A minibinder against carboxymethylenebutenolidase

The target is carboxymethylenebutenolidase from Actinomycetospora, or possibly one domain of it: MTKAVQDLMIAVERVHDALHTAIRAGAAVAHLLAEDATFDVLPSGVGATGADEIERFVAEQVVVPGDLTVRRTSRTGDRFRVVDEEVFAFTHDRELSWLLPGPPTGKPTELVVVTLTAVKRGQVTRTRMIVA

The starting binder has 69 residues: SEEEELAEAAIEAIEDLIDRAPPSSGGNSRRIIRRIRRILRRMRRLFDFFFRDDDDDDGDRYRYFYFNQ

The two are predicted to dock like this:
Amino acid sequence: MTKAVQDLMIAVERVHDALHTAIRAGAAVAHLLAEDATFDVLPSGVGATGADEIERFVAEQVVVPGDLTVRRTSRTGDRFRVVDEEVFAFTHDRELSWLLPGPPTGKPTELVVVTLTAVKRGQVTRTRMIVA
Amino acid sequence: SEEEELAEAAIEAIEDLIDRAPPSSGGNSRRIIRRIRRILRRMRRLFDFFFRDDDDDDGDRYRYFYFNQ
């Protein structure tokens, strides 16, 4: 593994982490995204295409539980992509239809989330979340 | 670069799997995640087989990403 390859992989991971931290914080995301980037979530099927469209989607439809914790259980990466396996833990105290179906249960909930992010030239071109 | 090639092959398989999955309810997502975990376990076994004797040459970043949990 050369230093140049290691630096690329670190940069991919940094952009992936910055994007998903910003999504969960309700912060601006368009500056991290390629102009034609895609974001989608399964199984809900929600998402958007385009940096500005994704930012609007995040602001309007991505509701985050107030007590959300995220624990990463694995990460696999190459020069251009990263796949994270994570556990989301929270109290289901609000409508979270982008993330899981059904009305709030009031109960502690855990979901397994796999996220794949693709990066070119320091910007995300695609990010996908698979939720179970 | 053989370490990177193993990771790239696993990620390519995962991306293809996700791209070919039909939209559906949560049951299919659980199945997709189980298949992803199987791909990742196979990759980790290959890493362990080829790089087990890397005693103190510990490219922590790559081992961390593939074998941490």
């Amino acid at each position: 593994m050369t230093k140049a390859v290691q630096d690329l992989m670190i940069a991919v991971e940094r952009v992936h982490d910055a994007l998903h931290t910003a999504i969960r914080a309700g912060a601006a995301v368009a500056h991290l995204l390629a102009e034609d980037a895609t974001f989608d979530v399964l199984p809900s099927g929600v998402g958007a295409t385009g940096a500005d469209e994704i930012e609007r989607f995040v602001a309007e439809q991505v509701v985050v539980p107030g007590d959300l914790t995220v624990r990463r259980t694995s990460r696999t990466g190459d020069r251009f992509r990263v796949v994270d396996e994570e556990v989301f833990a929270f109290t289901h105290d609000r409508e979270l239809s982008w993330l899981l179906p059904g009305p709030p249960t009031g109960k502690p909930t855990e979901l397994v989330v796999v996220t794949l992010t693709a990066v070119k030239r320091g910007q995300v071109t695609r990010t996908r979340m698979i939720v179970a | 670069s053989e370490e990177e090639e193993l990771a790239e092959a696993a990620i390519e398989a995962i991306e293809d799997l996700i791209d070919r999955a039909p939209p559906s309810s949560g049951g299919n997502s659980r199945r997709i995640i189980r298949r992803i975990r199987r791909i990742l376990r196979r990759m980790r076994r290959l890493f362990d087989f080829f790089f087990r004797d890397d005693d103190d040459d510990d490219g922590d970043r790559y081992r961390y990403f593939y074998f941490n949990q």

The site lies mainly on the target's strands, where the nonpolar Val83, Val114, Leu116 and Ile130 are accompanied by Arg81, Arg126, Arg128 and Glu85. The binder's first helix presents isoleucines and acidic residues to this surface, and its second presents mostly aliphatic side chains and Arg37.

All structures and outcomes here come from computation, not experiment. Each variant is made from the baseline, the best design so far, and its mutations are carried forward only where stated.

1. The modeled complex suggests that Glu8 to Asp with Phe65 to Leu greatly loosens binding. In the first helix, Asp8 gains a salt bridge to target Arg81 but remains near the like-charged Asp78. On the binder's strand, Leu65 gives up a marginal contact with target Arg75. These small changes do not explain so large a loss.

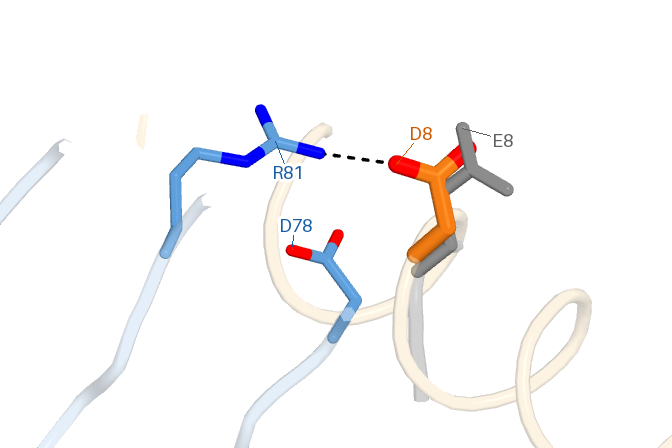
Glu8 to Asp beside target Asp78 and Arg81, with the old side chain gray, the new one orange and target residues blue. The close-ups each come from a single predicted structure, whose polar contacts are dashed; the text goes by what most predictions agree on, which may be fewer bonds.

2. If you mutate Arg37 to Val and Gln69 to Asn, predicted binding goes down. Valine in the second helix still touches target Glu85 but cannot form arginine's salt bridge. Terminal residue 69 has no lasting contact in either form, so the lost charge pair is the likelier cause.

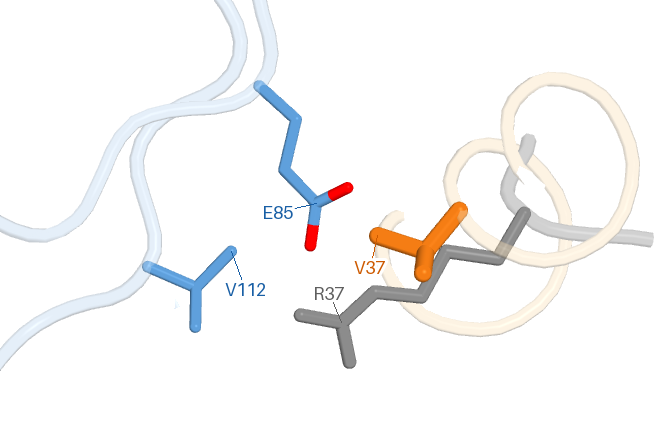
Arg37 to Val, with target Glu85 and Val112.

3. Leu40 to Ser versus the baseline: predicted to be weaker. Leucine in the second helix rests against target Thr76, whereas the small, polar serine only grazes it and Ser74. Binder Ile36 and Met43 also lose their packing, suggesting that leucine helps seat this helix.

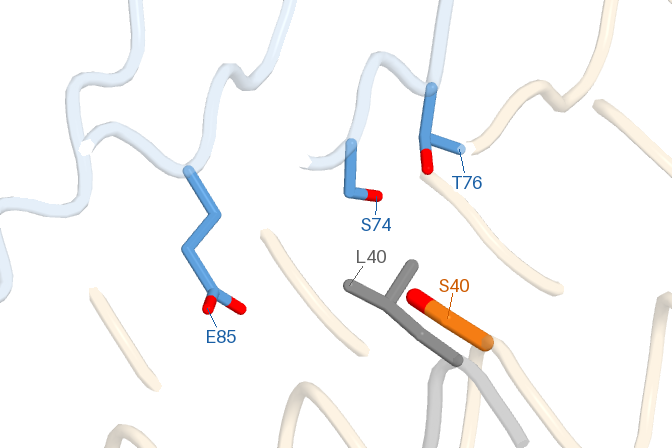
Leu40 to Ser, with target Ser74, Thr76 and Glu85.

4. For Arg37 to Asn with Arg61 to Val, the computed outcome is strongly negative for binding. No reliable bound arrangement emerges. Loop residue Arg61 had no persistent target contact, while neutral asparagine cannot replace the salt bridge from Arg37 to target Glu85. This fits variant 2, although neither isolates position 37.

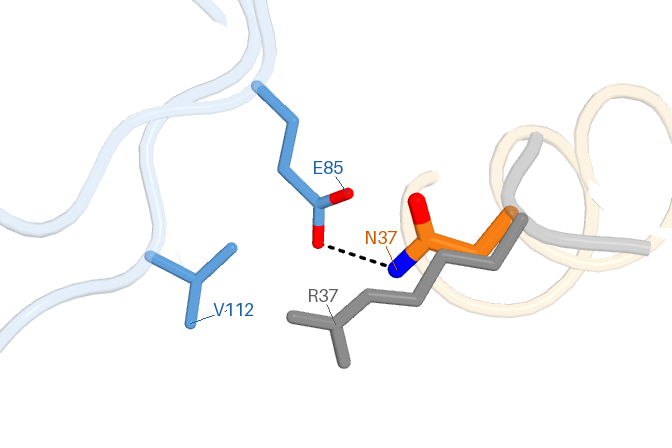
Arg37 to Asn, with target Glu85 and Val112.

5. Modeling suggests that Glu12 to Arg with Ser29 to Pro loosens binding sharply, leaving the binder's placement uncertain. Glu12 paired with target Arg81, which an arginine would tend to repel. Ser29 lay against target Pro43, and proline may alter the backbone early in the second helix. Either mutation could be responsible.

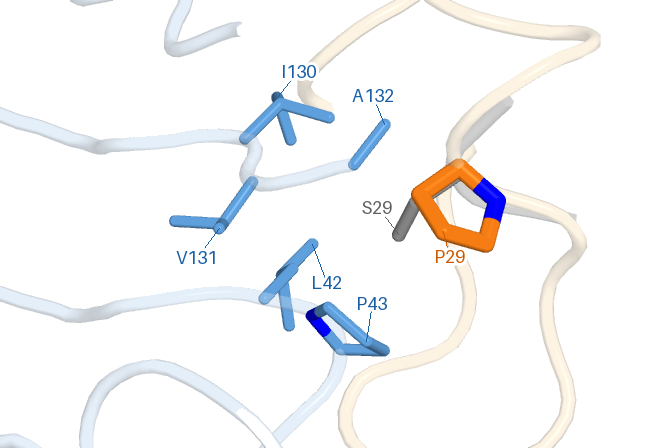
Ser29 to Pro, with target Pro43, Val131 and Ala132.

6. If Glu15 becomes Arg and Asp19 becomes Gln, expected binding falls steeply. The model finds no convincing complex. These first-helix carboxylates paired with target Arg81, Arg126 and Arg128. Reversing one charge and removing the other probably turns attraction to this basic patch into repulsion.

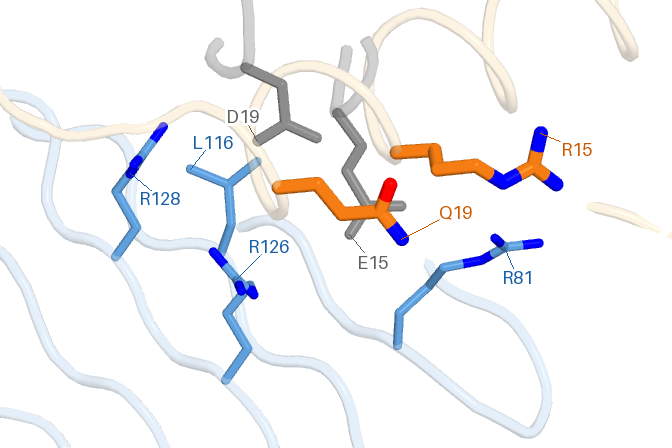
Glu15 to Arg and Asp19 to Gln, with target Arg81, Arg126 and Arg128.

7. Leu40 to Phe is predicted to bind more weakly than the baseline. The ring reaches target Ser74, Val83 and Glu85 but gives up leucine's packing on Thr76, as does binder Met43. Taken with the serine result, this suggests that fit against Thr76 matters more than bulk.

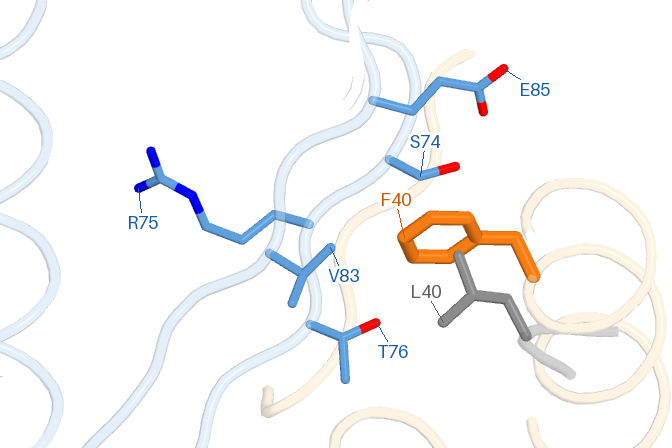
Leu40 to Phe, with target Ser74, Thr76, Val83 and Glu85.

8. The computed effect of Ile11 to Leu with Phe65 to Met is strongly unfavorable. In the first helix, leucine retains the contacts with target Thr76, Gly77 and Asp78 but loses Arg81 and Val83, and binder Glu12 loses its bridge to Arg81. Met65 makes only glancing contacts. Isoleucine's branching may fit better, though the loss of Phe65 could also contribute.

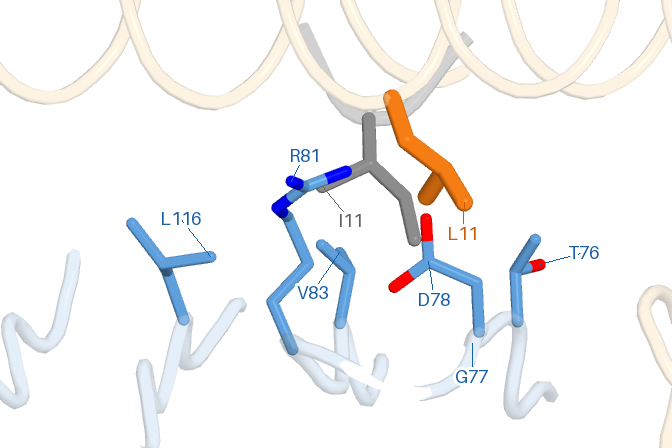
Ile11 to Leu, with target Thr76, Asp78, Arg81 and Val83.

9. The model suggests that Ile18 to Gln greatly loosens binding, and it cannot place this variant with confidence. Isoleucine, late in the first helix, lay against target Arg128 and Ile130. A polar amide is probably a poor partner for the hydrocarbon parts of those side chains.

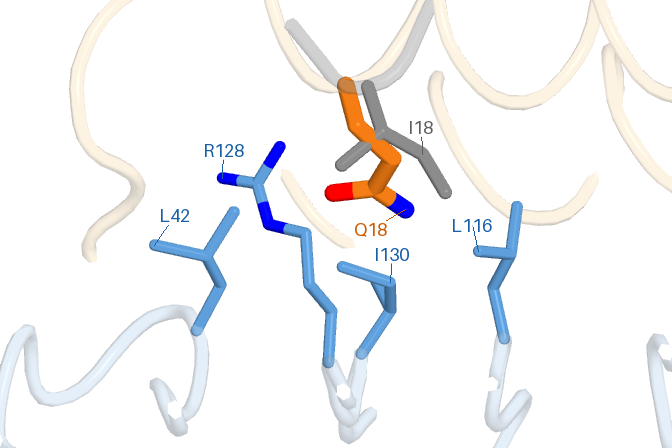
Ile18 to Gln, laid onto the earlier design's pose, with target Leu116, Arg128 and Ile130.

10. If you mutate Ala21 to Tyr, predicted binding goes up. Alanine, in the loop between the helices, had no lasting contact. The binder now shifts so that the backbones of Tyr21 and Ile18 hydrogen-bond to target Arg128, which loses its bridge to Asp19. Binder Ile14 and Ile18 gain packing on target Val83 and Leu116, respectively. The ring may therefore act indirectly, by reseating the binder. This variant becomes the baseline.

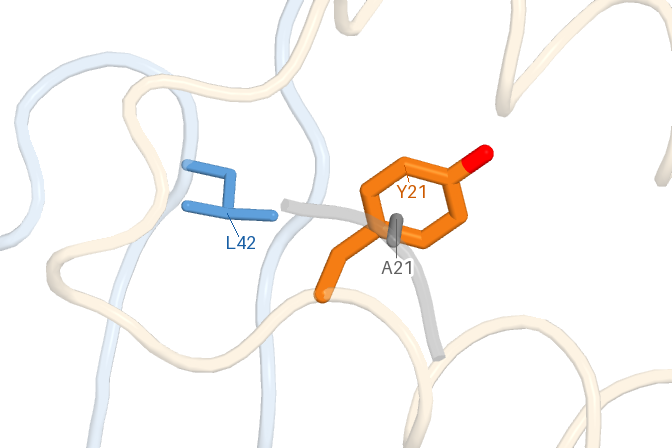
Ala21 to Tyr, with target Leu42.

11. Glu15 to Asp versus the new baseline: predicted to be much weaker. Aspartate keeps the salt bridges to target Arg81 and Arg126 and the contact with Leu116. However, the binder shifts, losing its backbone hydrogen bonds to Arg128 and the packing of Ile14 on Val83. The shorter side chain appears to hold its partners at the expense of the wider fit.

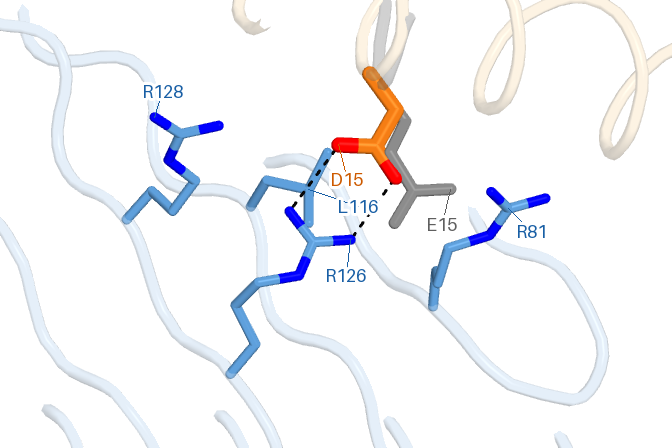
Glu15 to Asp, with target Arg81, Leu116, Arg126 and Arg128.

12. For Pro22 to Trp, the computed outcome is strongly negative. This loop proline only brushed target Leu42 and Arg128, whereas tryptophan lies against Asp40, Val41 and Leu42. Meanwhile, binder Glu15 loses target Leu116 and Arg126, and Ile14 loses Val83. Added bulk or lost loop rigidity may unsettle the first helix.

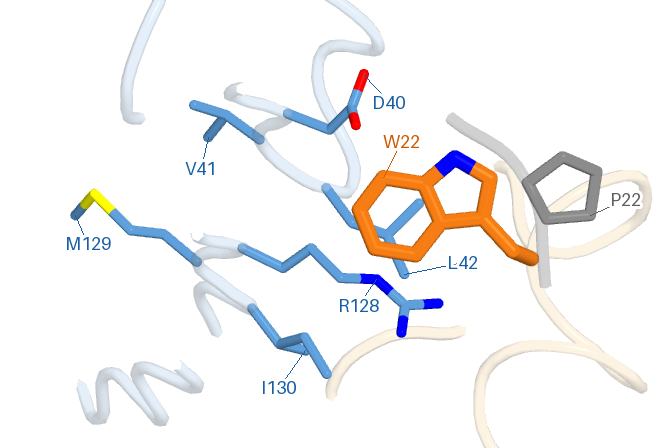
Pro22 to Trp, with the old binder laid onto the new pose, near target Asp40, Val41 and Leu42.

13. The modeled complex suggests that Pro23 to Ala with Tyr62 to Leu loosens binding. Among these loop residues, proline touched target Asp40 and Gly45, and tyrosine touched Met1, Met9 and Ile10. Neither smaller replacement holds a contact, and the backbone hydrogen bonds to target Arg128 also disappear. The mutations' shares cannot be separated.

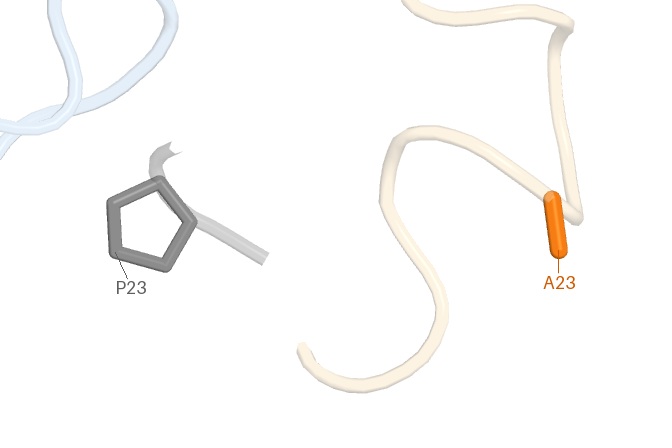
Pro23 to Ala, with the old binder laid onto the new pose and no target residue close enough to draw.

14. If Ile11 becomes Met and Ser29 becomes Lys, expected binding drops sharply. No dependable complex is found. Flexible methionine may fill the space between target Thr76 and Val83 less well than isoleucine, while long, charged lysine may not reproduce serine's hydrogen bond to the backbone of target Val131.

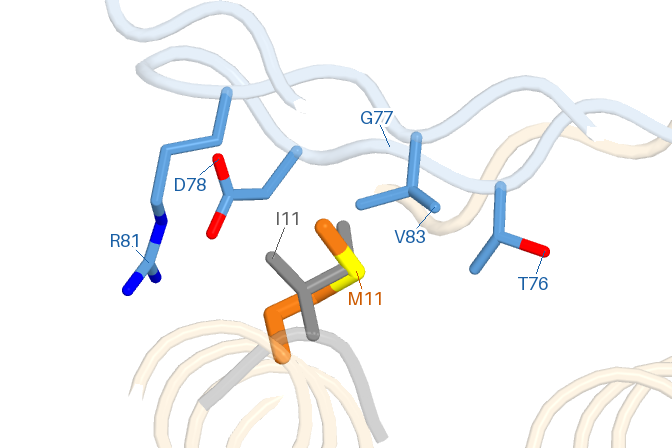
Ile11 to Met, with target Thr76, Asp78, Arg81 and Val83.

15. Tyr66 to Arg versus the baseline: predicted to be about equivalent. This strand residue keeps its packing and its backbone-to-backbone hydrogen bond with target Arg75. Arginine adds a salt bridge to target Glu13 but brings positive charge near Arg75, and these effects may cancel. Tyr66 is retained.

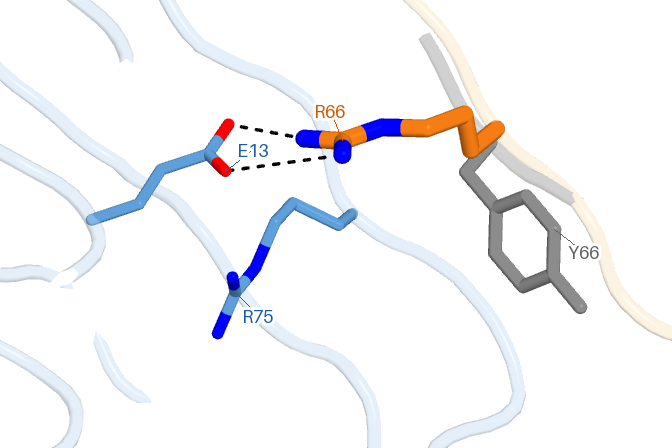
Tyr66 to Arg, with target Glu13 and Arg75.

16. Computed for Glu4 to Gln with Glu8 to Gly, the outcome is a large loss of binding. Residue 4 only skims target Val5 in either form. Gly8 escapes the like charge of target Asp78, yet the distant backbone hydrogen bonds to Arg128 are lost. Glycine may destabilize the first helix, and reduced negative charge may also matter.

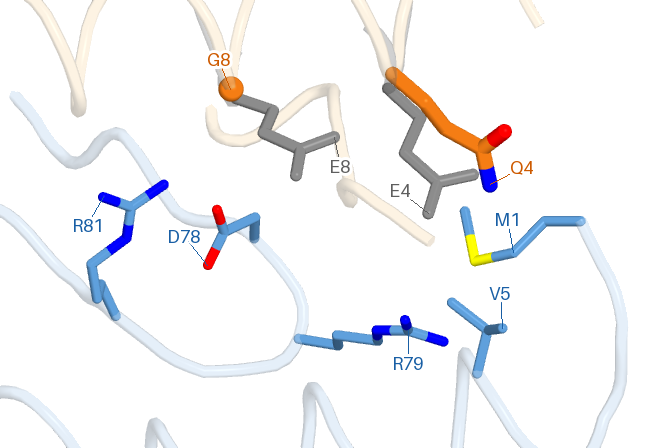
Glu4 to Gln and Glu8 to Gly, with target Val5, Asp78, Arg79 and Arg81.

17. The modeled complex suggests that Ala7 to Leu with Glu12 to Asp tightens binding. Like alanine, Leu7 lightly touches target Thr76 and Gly77, but it also reaches Met1, Met9 and Asp78. Asp12 keeps the bridge to target Arg81. Binder Glu8 gains a salt bridge to Arg79, packing on Asp78 and a backbone hydrogen bond to Arg81, suggesting a better-seated first helix. Neither mutation can be credited alone, and both enter the baseline.

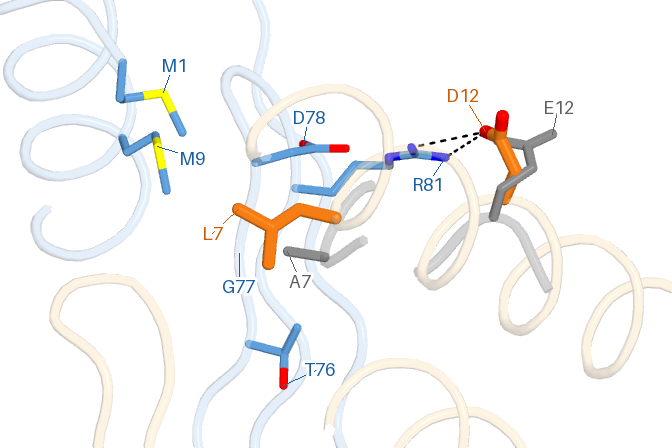
Ala7 to Leu and Glu12 to Asp, with target Met1, Met9, Thr76 and Arg81.

18. If you mutate Glu8 to Leu, predicted binding goes far down. Leucine merely grazes target Asp78 and Arg81, and the salt bridge to Arg79 and the backbone hydrogen bond to Arg81 are gone. Glutamate's charge and reach apparently outweigh its proximity to Asp78, consistent with the variants carrying Asp8 and Gly8.

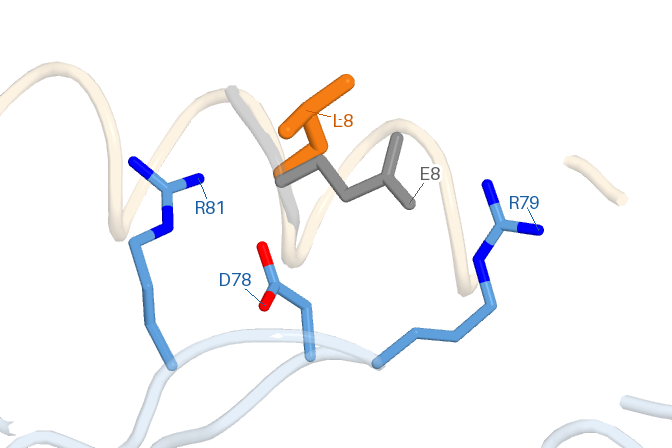
Glu8 to Leu, with target Asp78, Arg79 and Arg81.

19. Tyr64 to Ala versus the baseline: essentially unchanged in predicted binding. This loop tyrosine lay against target Met1, Gln6 and Met9 and hydrogen-bonded to Gln6. Alanine loses these contacts, and binder Tyr66 loses target Arg72 and Ser74, so these peripheral interactions seem to contribute little. Tyr64 is retained.

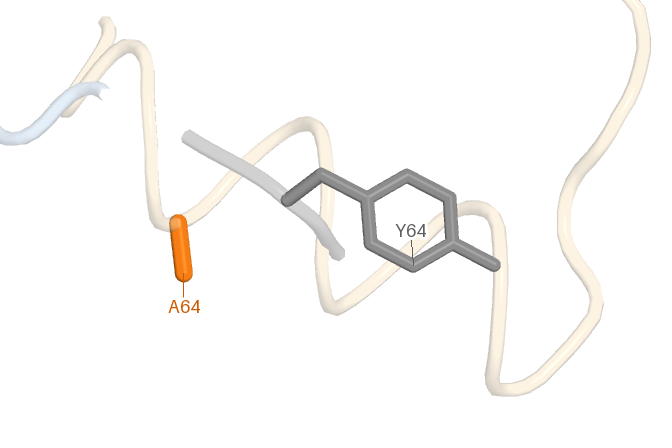
Tyr64 to Ala, with the old binder laid onto the new pose and no target residue close enough to draw.

The best design overall is variant 17, which carries Ala7 to Leu, Glu12 to Asp and Ala21 to Tyr. Its interface is modeled with confidence, and it is predicted to bind far better than the starting design: SEEEELLEAAIDAIEDLIDRYPPSSGGNSRRIIRRIRRILRRMRRLFDFFFRDDDDDDGDRYRYFYFNQ

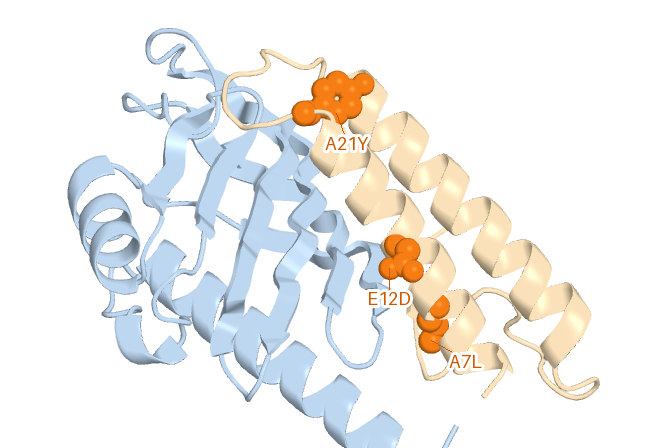
The final complex, with the target pale blue, the binder pale orange and side chains that differ from the start as orange spheres.

For this target, the predictions favor a helix that combines aliphatic packing with acidic side chains. Binder Ile11 fits between target Thr76 and Val83, and Ile18 lies on Leu116 and Arg128. Carboxylates at binder positions 8, 12, 15 and 19 meet target Arg79, Arg81 and Arg126. Length matters as well as charge: glutamate is favored at 8 and 15, while the best design pairs Asp12 with Leu7.

In the following loop, the models favor Tyr21 and Pro22, and possibly Pro23, with the backbone positioned to bond to target Arg128. The second helix offers Ile33 and Ile36 to the nonpolar surface around target Val114, and is best served by a medium-sized aliphatic residue at 40 against Thr76, probably with a small polar residue at 29 and a positive charge at 37 opposite Glu85. Positions 64 and 66 appear more tolerant.

The predictions argue against positive charge facing the target's arginines, polar replacements at 18 or 40, and bulky rings at 22 or 40. A new local contact is seldom favorable if it costs the fit of the helices.